Side-chain swaps in a minibinder against electron transfer flavoprotein subunit alpha

The target was electron transfer flavoprotein subunit alpha from Mycobacteriales, possibly a single domain of it: MAEVLVLVEQDAEGALKKVTSELITAARALGSPSAVVVGAPGSADGIIDGLKEAGAEKIYVAESDDAGSYLISPQVDVLSAIAEQASPAGILVAATADGKEIAGRLGVRLGSGVLADVIDVKDGAVGIHSIFGGAFTVDAVAKGDTPVFSVRPGGVEAARRPAPASASTSRSRPRPRVR

The starting design was a minibinder of 76 residues: GKQYPLNVNEEQDMKNQLKLIDEFVELVKKAILNHPEIKKVDLSDAEKKALVDKKMDAFKEQQKAILRKALKAENQ

Co-folded model of the target and the binder:
């Protein structure tokens, strides 16, 4: 099953924002959720177990002084580099102001379709838009090998995903590696 | 980090995506205007079209603005 990259969102104290689990849940419609942490050194400290509990099957950690000092460019650089290596079925980010810009720049850099501000995604690289004040929903297909979606916070109900057949331990497979 | 200007194929892909947004929005306008709940509305066909155009053109420009901003940023 192809990976789906999910950009992790953390608050100012480094705790996972609720939208992260919503993105991981939505990613399952497209493939295997891989969480991507981008930030200053120590950004992944204390959130690995939370990401696994939310259903992340792999966790990429990209920590650097630059990632702590700048916004948008580090996320775009890291996500595009992972996408070139892993050939994911898609990339999901939160539809915040920064997230919409990250998604747009990824689409330009990867030459792939971008659907902004969707409320959910479906198999087949489909994004769902809510329009007319919520009166209509419309399905749009994202073109390209690595479609990018910015997903509206609160649009997807997060679901907990228990560990697979090795549920007596946190995971039976090796932990995701940095880079 | 270091960024090179978009090559011709990458720039053309983004211009094609802007055009696809236009085409998508036109298809959605037609679908809304033919929806049974919209047909029930006591307005002329011209008035219904104007309302749908206003809402869908705003959505279209929002989507295109994101891509245009991204294209400008990647070319700097």
């Amino acid at each position: 099953m192809a990976e789906v990259l999910v950009l992790v969102e953390q608050d100012a104290e480094g705790a996972l924002k609720k939208v992260t689990s919503e993105l991981i849940t939505a990613a399952r419609a497209l493939g295997s959720p891989s969480a991507v942490v981008v930030g200053a050194p120590g950004s992944a400290d204390g959130i690995i177990d939370g990401l696994k509990e939310a259903g992340a099957e792999k966790i990429y950690v990209a920590e650097s002084d630059d990632a702590g000092s700048y916004l948008i460019s580090p996320q775009v650089d890291v996500l595009s580099a992972i996408a070139e290596q892993a050939s994911p079925a898609g990339i999901l980010v939160a539809a915040t102001a920064d997230g919409k810009e990250i998604a747009g720049r990824l689409g330009v850099r990867l030459g792939s379709g971008v659907l902004a501000d969707v409320i959910d995604v479906k198999d087949g690289a489909v994004g769902i838009h809510s329009i007319f004040g919520g009166a209509f929903t419309v399905d749009a297909v994202a073109k390209g090998d690595t479609p990018v979606f910015s997903v509206r916070p609160g649009g997807v109900e997060a679901a907990r995903r228990p560990a697979p057949a090795s549920a007596s331990t946190s995971r039976s497979r090796p932990r995701p590696r940095v880079r | 980090g270091k960024q090179y200007p978009l090559n011709v194929n990458e720039e053309q892909d983004m211009k094609n995506q802007l055009k696809l947004i236009d085409e998508f929005v036109e298809l959605v306008k037609k679908a809304i205007l033919n929806h049974p709940e919209i047909k029930k509305v006591d307005l002329s066909d011209a008035e219904k079209k104007a309302l749908v155009d206003k809402k869908m053109d705003a959505f279209k420009e929002q989507q295109k603005a994101i891509l245009r901003k991204a294209l400008k940023a990647e070319n700097q």

The site had two main parts. On one side, a target helix presented V108 and the small G104 and G107 among the charged K100, E101, R105 and R109. On the other, strands and a loop offered a nonpolar patch made of I131, F132, F136 and V138. All structures and effects described here were computed rather than measured, with each effect reflecting how a predicted interface was rated.

The first candidate, I32R, was predicted to impair binding severely relative to the starting design, which served as the initial parent sequence. In the binder's first helix, I32 had rested against target F132 and F136. The arginine variant could not be placed reliably, plausibly because a charged side chain suited this nonpolar patch poorly.

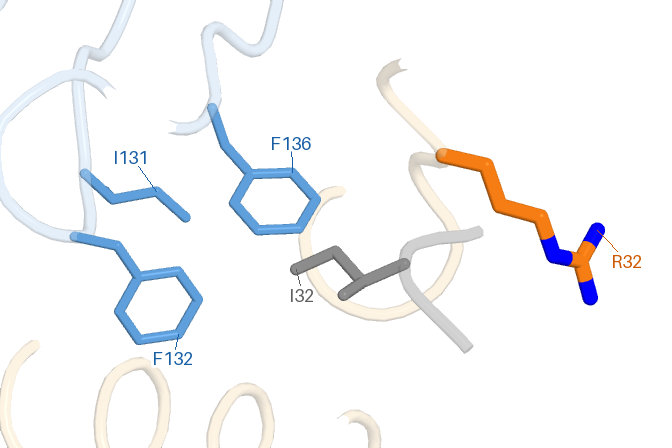
I32R is shown with target I131, F132 and F136, with the old side chain in gray, the new one in orange and the target's residues in blue. These views use one predicted model apiece and draw its polar contacts as dashes; the text counts only contacts that most of the models share.

F59H, in the binder's third helix, greatly impaired predicted binding. The phenylalanine had lain against target H129 and I131. Histidine retained a ring, but a smaller and more polar one, and no dependable binding arrangement emerged.

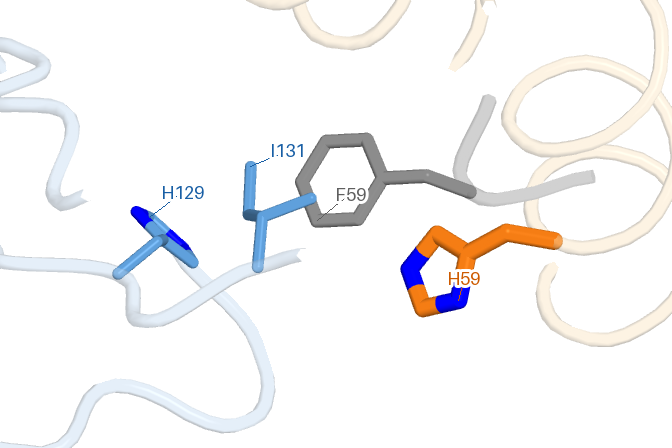
F59H is shown beside target H129 and I131.

With L6K, binding was expected to suffer badly. L6, in the binder's N-terminal loop, had touched target V108. Lysine may have been unwelcome beside that nonpolar residue and the positive target R109, although the complex was too uncertain to confirm this.

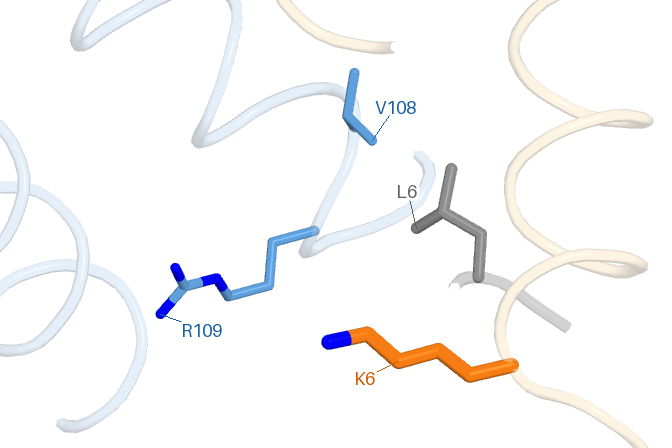
L6K is overlaid on the parent's pose, near target V108 and R109.

The swap I38R was predicted to impair binding sharply. From the binder's second helix, I38 had met target F136. Arginine left the binder without a credible placement, suggesting, as at position 32, that this ring favored nonpolar neighbors.

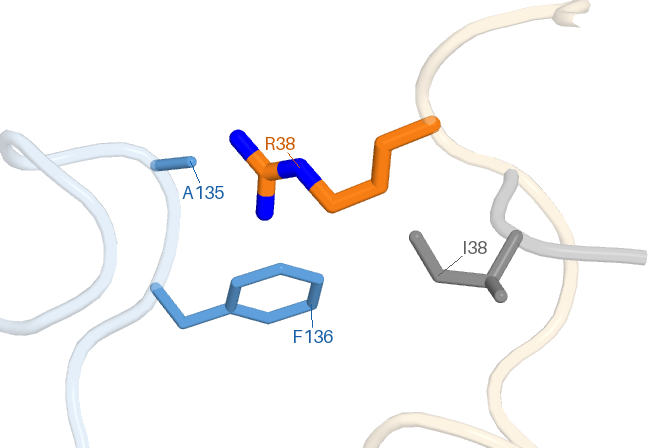
I38R is overlaid on the parent's pose, beside target A135 and F136.

F59I brought a large predicted loss of binding. The contacts of binder F59 with target H129 and I131 gave way to an unreliable model. Since isoleucine was nonpolar and histidine aromatic, neither property alone seemed sufficient, and the position probably needed phenylalanine's broad, nonpolar ring.

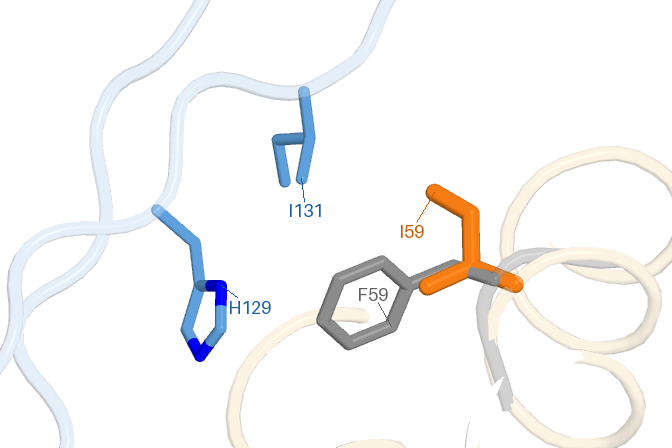
F59I is overlaid on the parent's pose, with target H129 and I131.

L67I was predicted to improve binding greatly, and this candidate became the parent sequence. In the third helix, L67 had touched target V114, whereas I67 had no consistent partner. The binder shifted, and its N-terminal loop engaged the target: Q3 hydrogen-bonded to the backbone of target G134, while Y4 paired its backbone with target A135 and leaned on F136. Binder F24 lost contact with target A140. The benefit seemed to come from this new arrangement, though the contacts did not reveal why the β-branched isoleucine favored it.

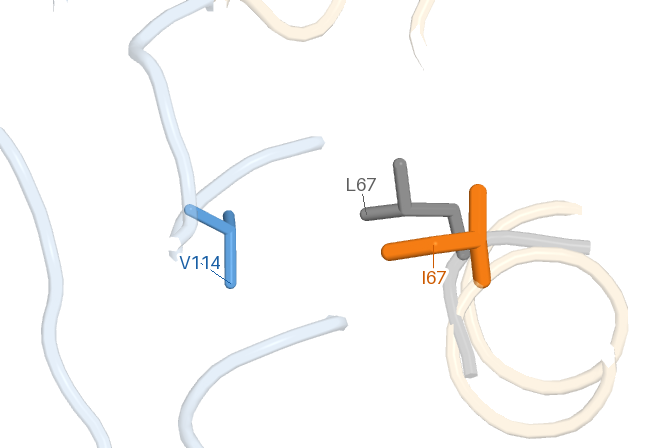
L67I is shown with target V114.

On this parent, M14F strongly impaired modelled binding. The binder's loop methionine had fitted against target G107, V108 and V114, but the phenylalanine variant had no trustworthy pose. A flexible chain could presumably follow that surface where a rigid ring could not.

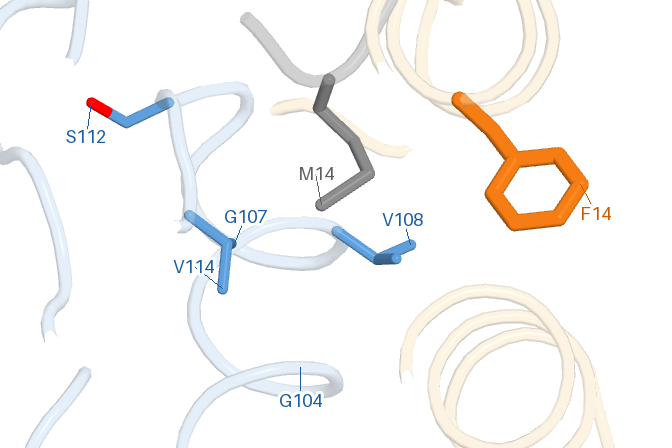
M14F is overlaid on the parent's pose, among target G104, G107, V108, S112 and V114.

The candidate carrying L6M was predicted to impair binding. In the parent, L6 now lay against target F136 and formed a backbone hydrogen bond with T137. M6 bonded instead to the backbone of target V141 as the binder moved. Binder F24 regained target A140, but Q3 and Y4 lost their hold on G134, A135 and F136. Leucine, favored over both lysine and methionine, appeared to seat this loop better.

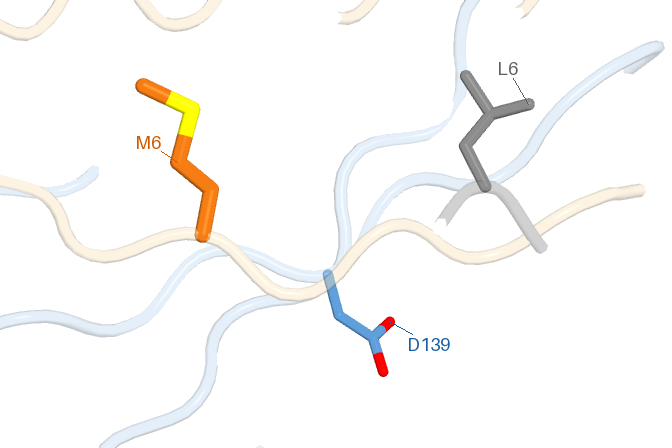
L6M is shown near target D139, with the parent overlaid on the candidate's pose.

Predicted binding fell steeply with A70G. The alanine, in the third helix, had nestled against target G104 and R105, and without it the complex could not be modelled with confidence. Glycine removed a methyl group suited to close helix packing and may also have destabilized the binder's helix.

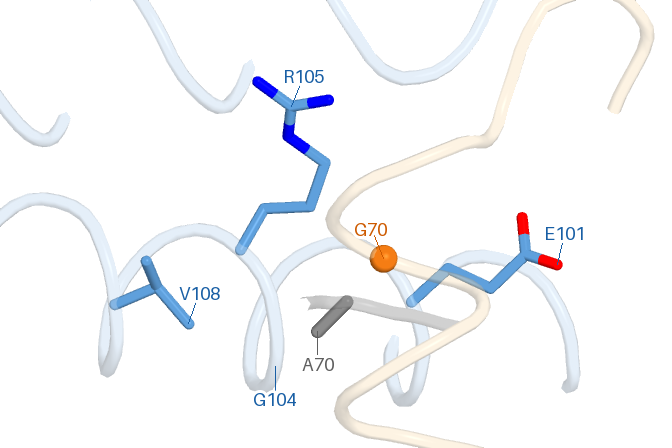
A70G is shown facing target E101, G104, R105 and V108.

N9T greatly improved predicted binding and joined L67I in the parent sequence. The loop asparagine had only grazed target D139, whereas threonine settled against it. Elsewhere, binder M14 gained target G111 and S112, and binder F24 reached H129. The branched threonine may have steadied the loop and thereby tightened the wider fit.

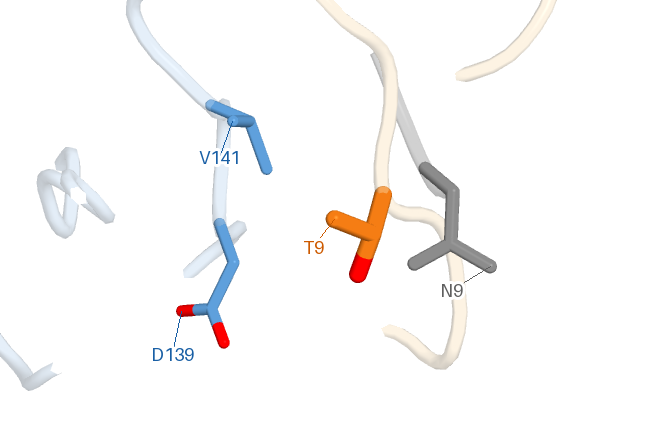
N9T is shown beside target D139 and V141.

Q12F was predicted to improve binding, and it too was carried forward. In the binder's short strand, Q12 had touched target L115 and formed backbone hydrogen bonds with V141 and K143. Phenylalanine kept these and added target A140, probably covering the nonpolar surface more fully. Binder T9 exchanged its packing against target D139 for a hydrogen bond to that residue's backbone, while binder D13 and F24 lost contact with target K143 and A140, respectively.

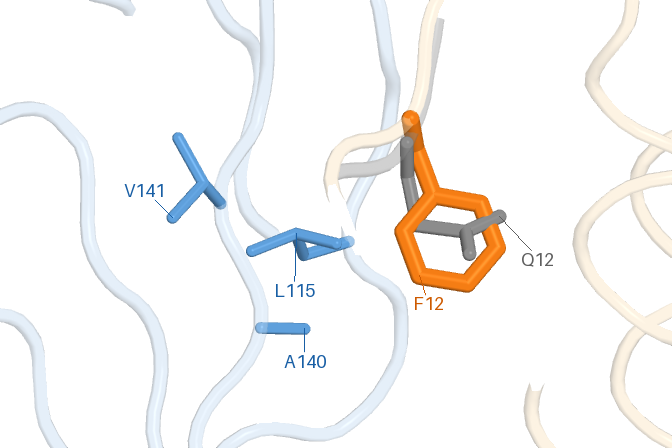
Q12F is shown with target L115, A140 and V141.

Y4L left predicted binding essentially unchanged, so the parent sequence kept tyrosine. Both residues hydrogen-bonded through their backbones to target A135 and T137, and both rested on F136. The tyrosine ring and hydroxyl therefore seemed dispensable when another sizable nonpolar group took their place.

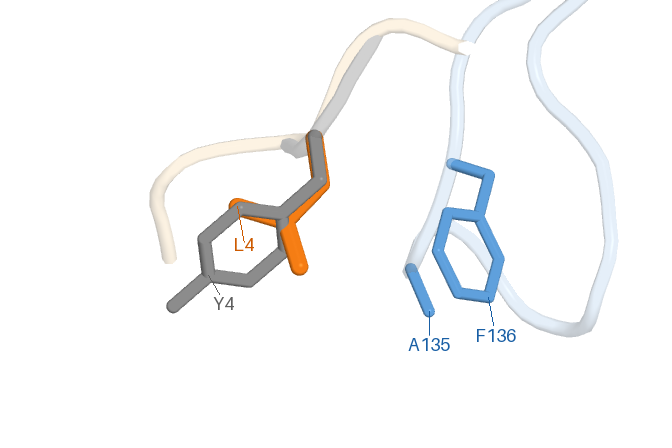
Y4L is shown beside target A135 and F136.

For F12V, the prediction was a severe impairment of binding. Valine preserved the backbone pairing with target V141 and K143 and the contact with L115, but did not reach A140. Binder T9 also lost its hydrogen bond to target D139, although binder Q17 gained packing against V114. Taken with the glutamine result, this suggested that position 12 needed both reach and nonpolar bulk.

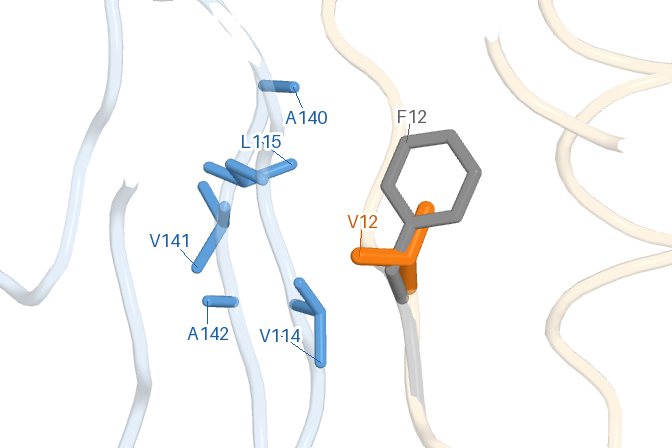
F12V is shown among target V114, L115, A140, V141 and A142.

I66V made no appreciable difference to predicted binding and was not retained. In the third helix, I66 had lain against target K100. Valine kept that contact and added target A116, while binder F24 lost target H129. Either β-branched side chain appeared adequate here.

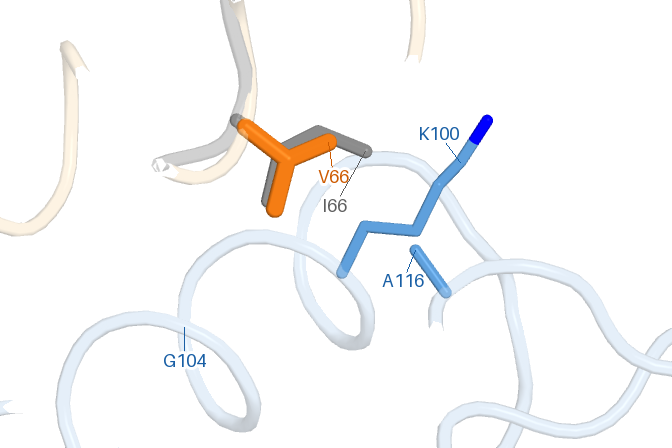
I66V is shown with target K100, G104 and A116.

The Q17M candidate was expected to bind about as well as the parent sequence, which stayed in place. In the first helix, Q17 had hydrogen-bonded to the backbone of target V114, and methionine replaced that bond with packing against G113 and V114. Binder E11 gained a salt bridge to target K143, and binder F24 lost target H129. These gains and losses may have roughly cancelled.

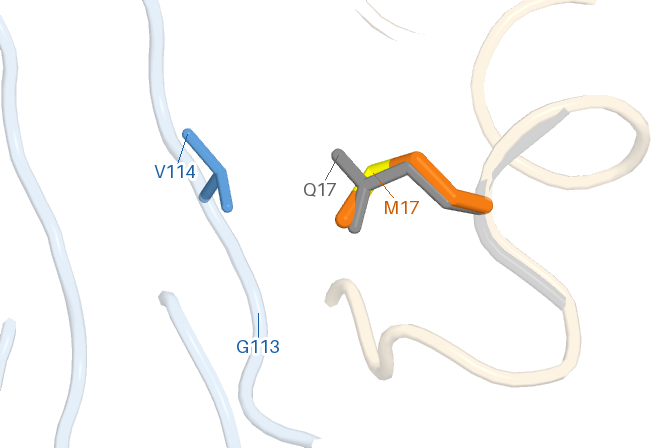
Q17M is shown beside target G113 and V114.

The best design overall carried N9T/Q12F/L67I and had a confidently modelled interface, with predicted binding far better than at the start: GKQYPLNVTEEFDMKNQLKLIDEFVELVKKAILNHPEIKKVDLSDAEKKALVDKKMDAFKEQQKAIIRKALKAENQ

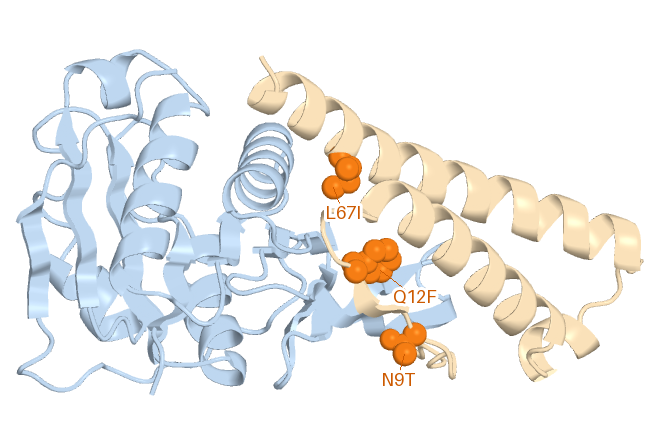
The whole final complex is shown with the target in pale blue, the binder in pale orange and the side chains of N9T/Q12F/L67I as orange spheres.

The predictions favored a binder that covered the target's nonpolar patch and paired its backbone with the target's strands. Binder I32 and I38 supplied nonpolar partners for target F136, F59 a broad ring for H129 and I131, and F12 the bulk to span L115 and A140. Leucine at 6, threonine at 9 and flexible methionine at 14 suited the loops, and isoleucine at 67 helped without a steady contact of its own. Against the target helix, alanine was preferred to glycine at 70, flanked by untested salt bridges from binder K69 and E74. Positions 4, 17 and 66 tolerated the alternatives tried. The swaps predicted to be worth avoiding were positive charges at 6, 32 or 38, methionine at 6, smaller side chains at 12, 59 or 70, and a rigid ring at 14.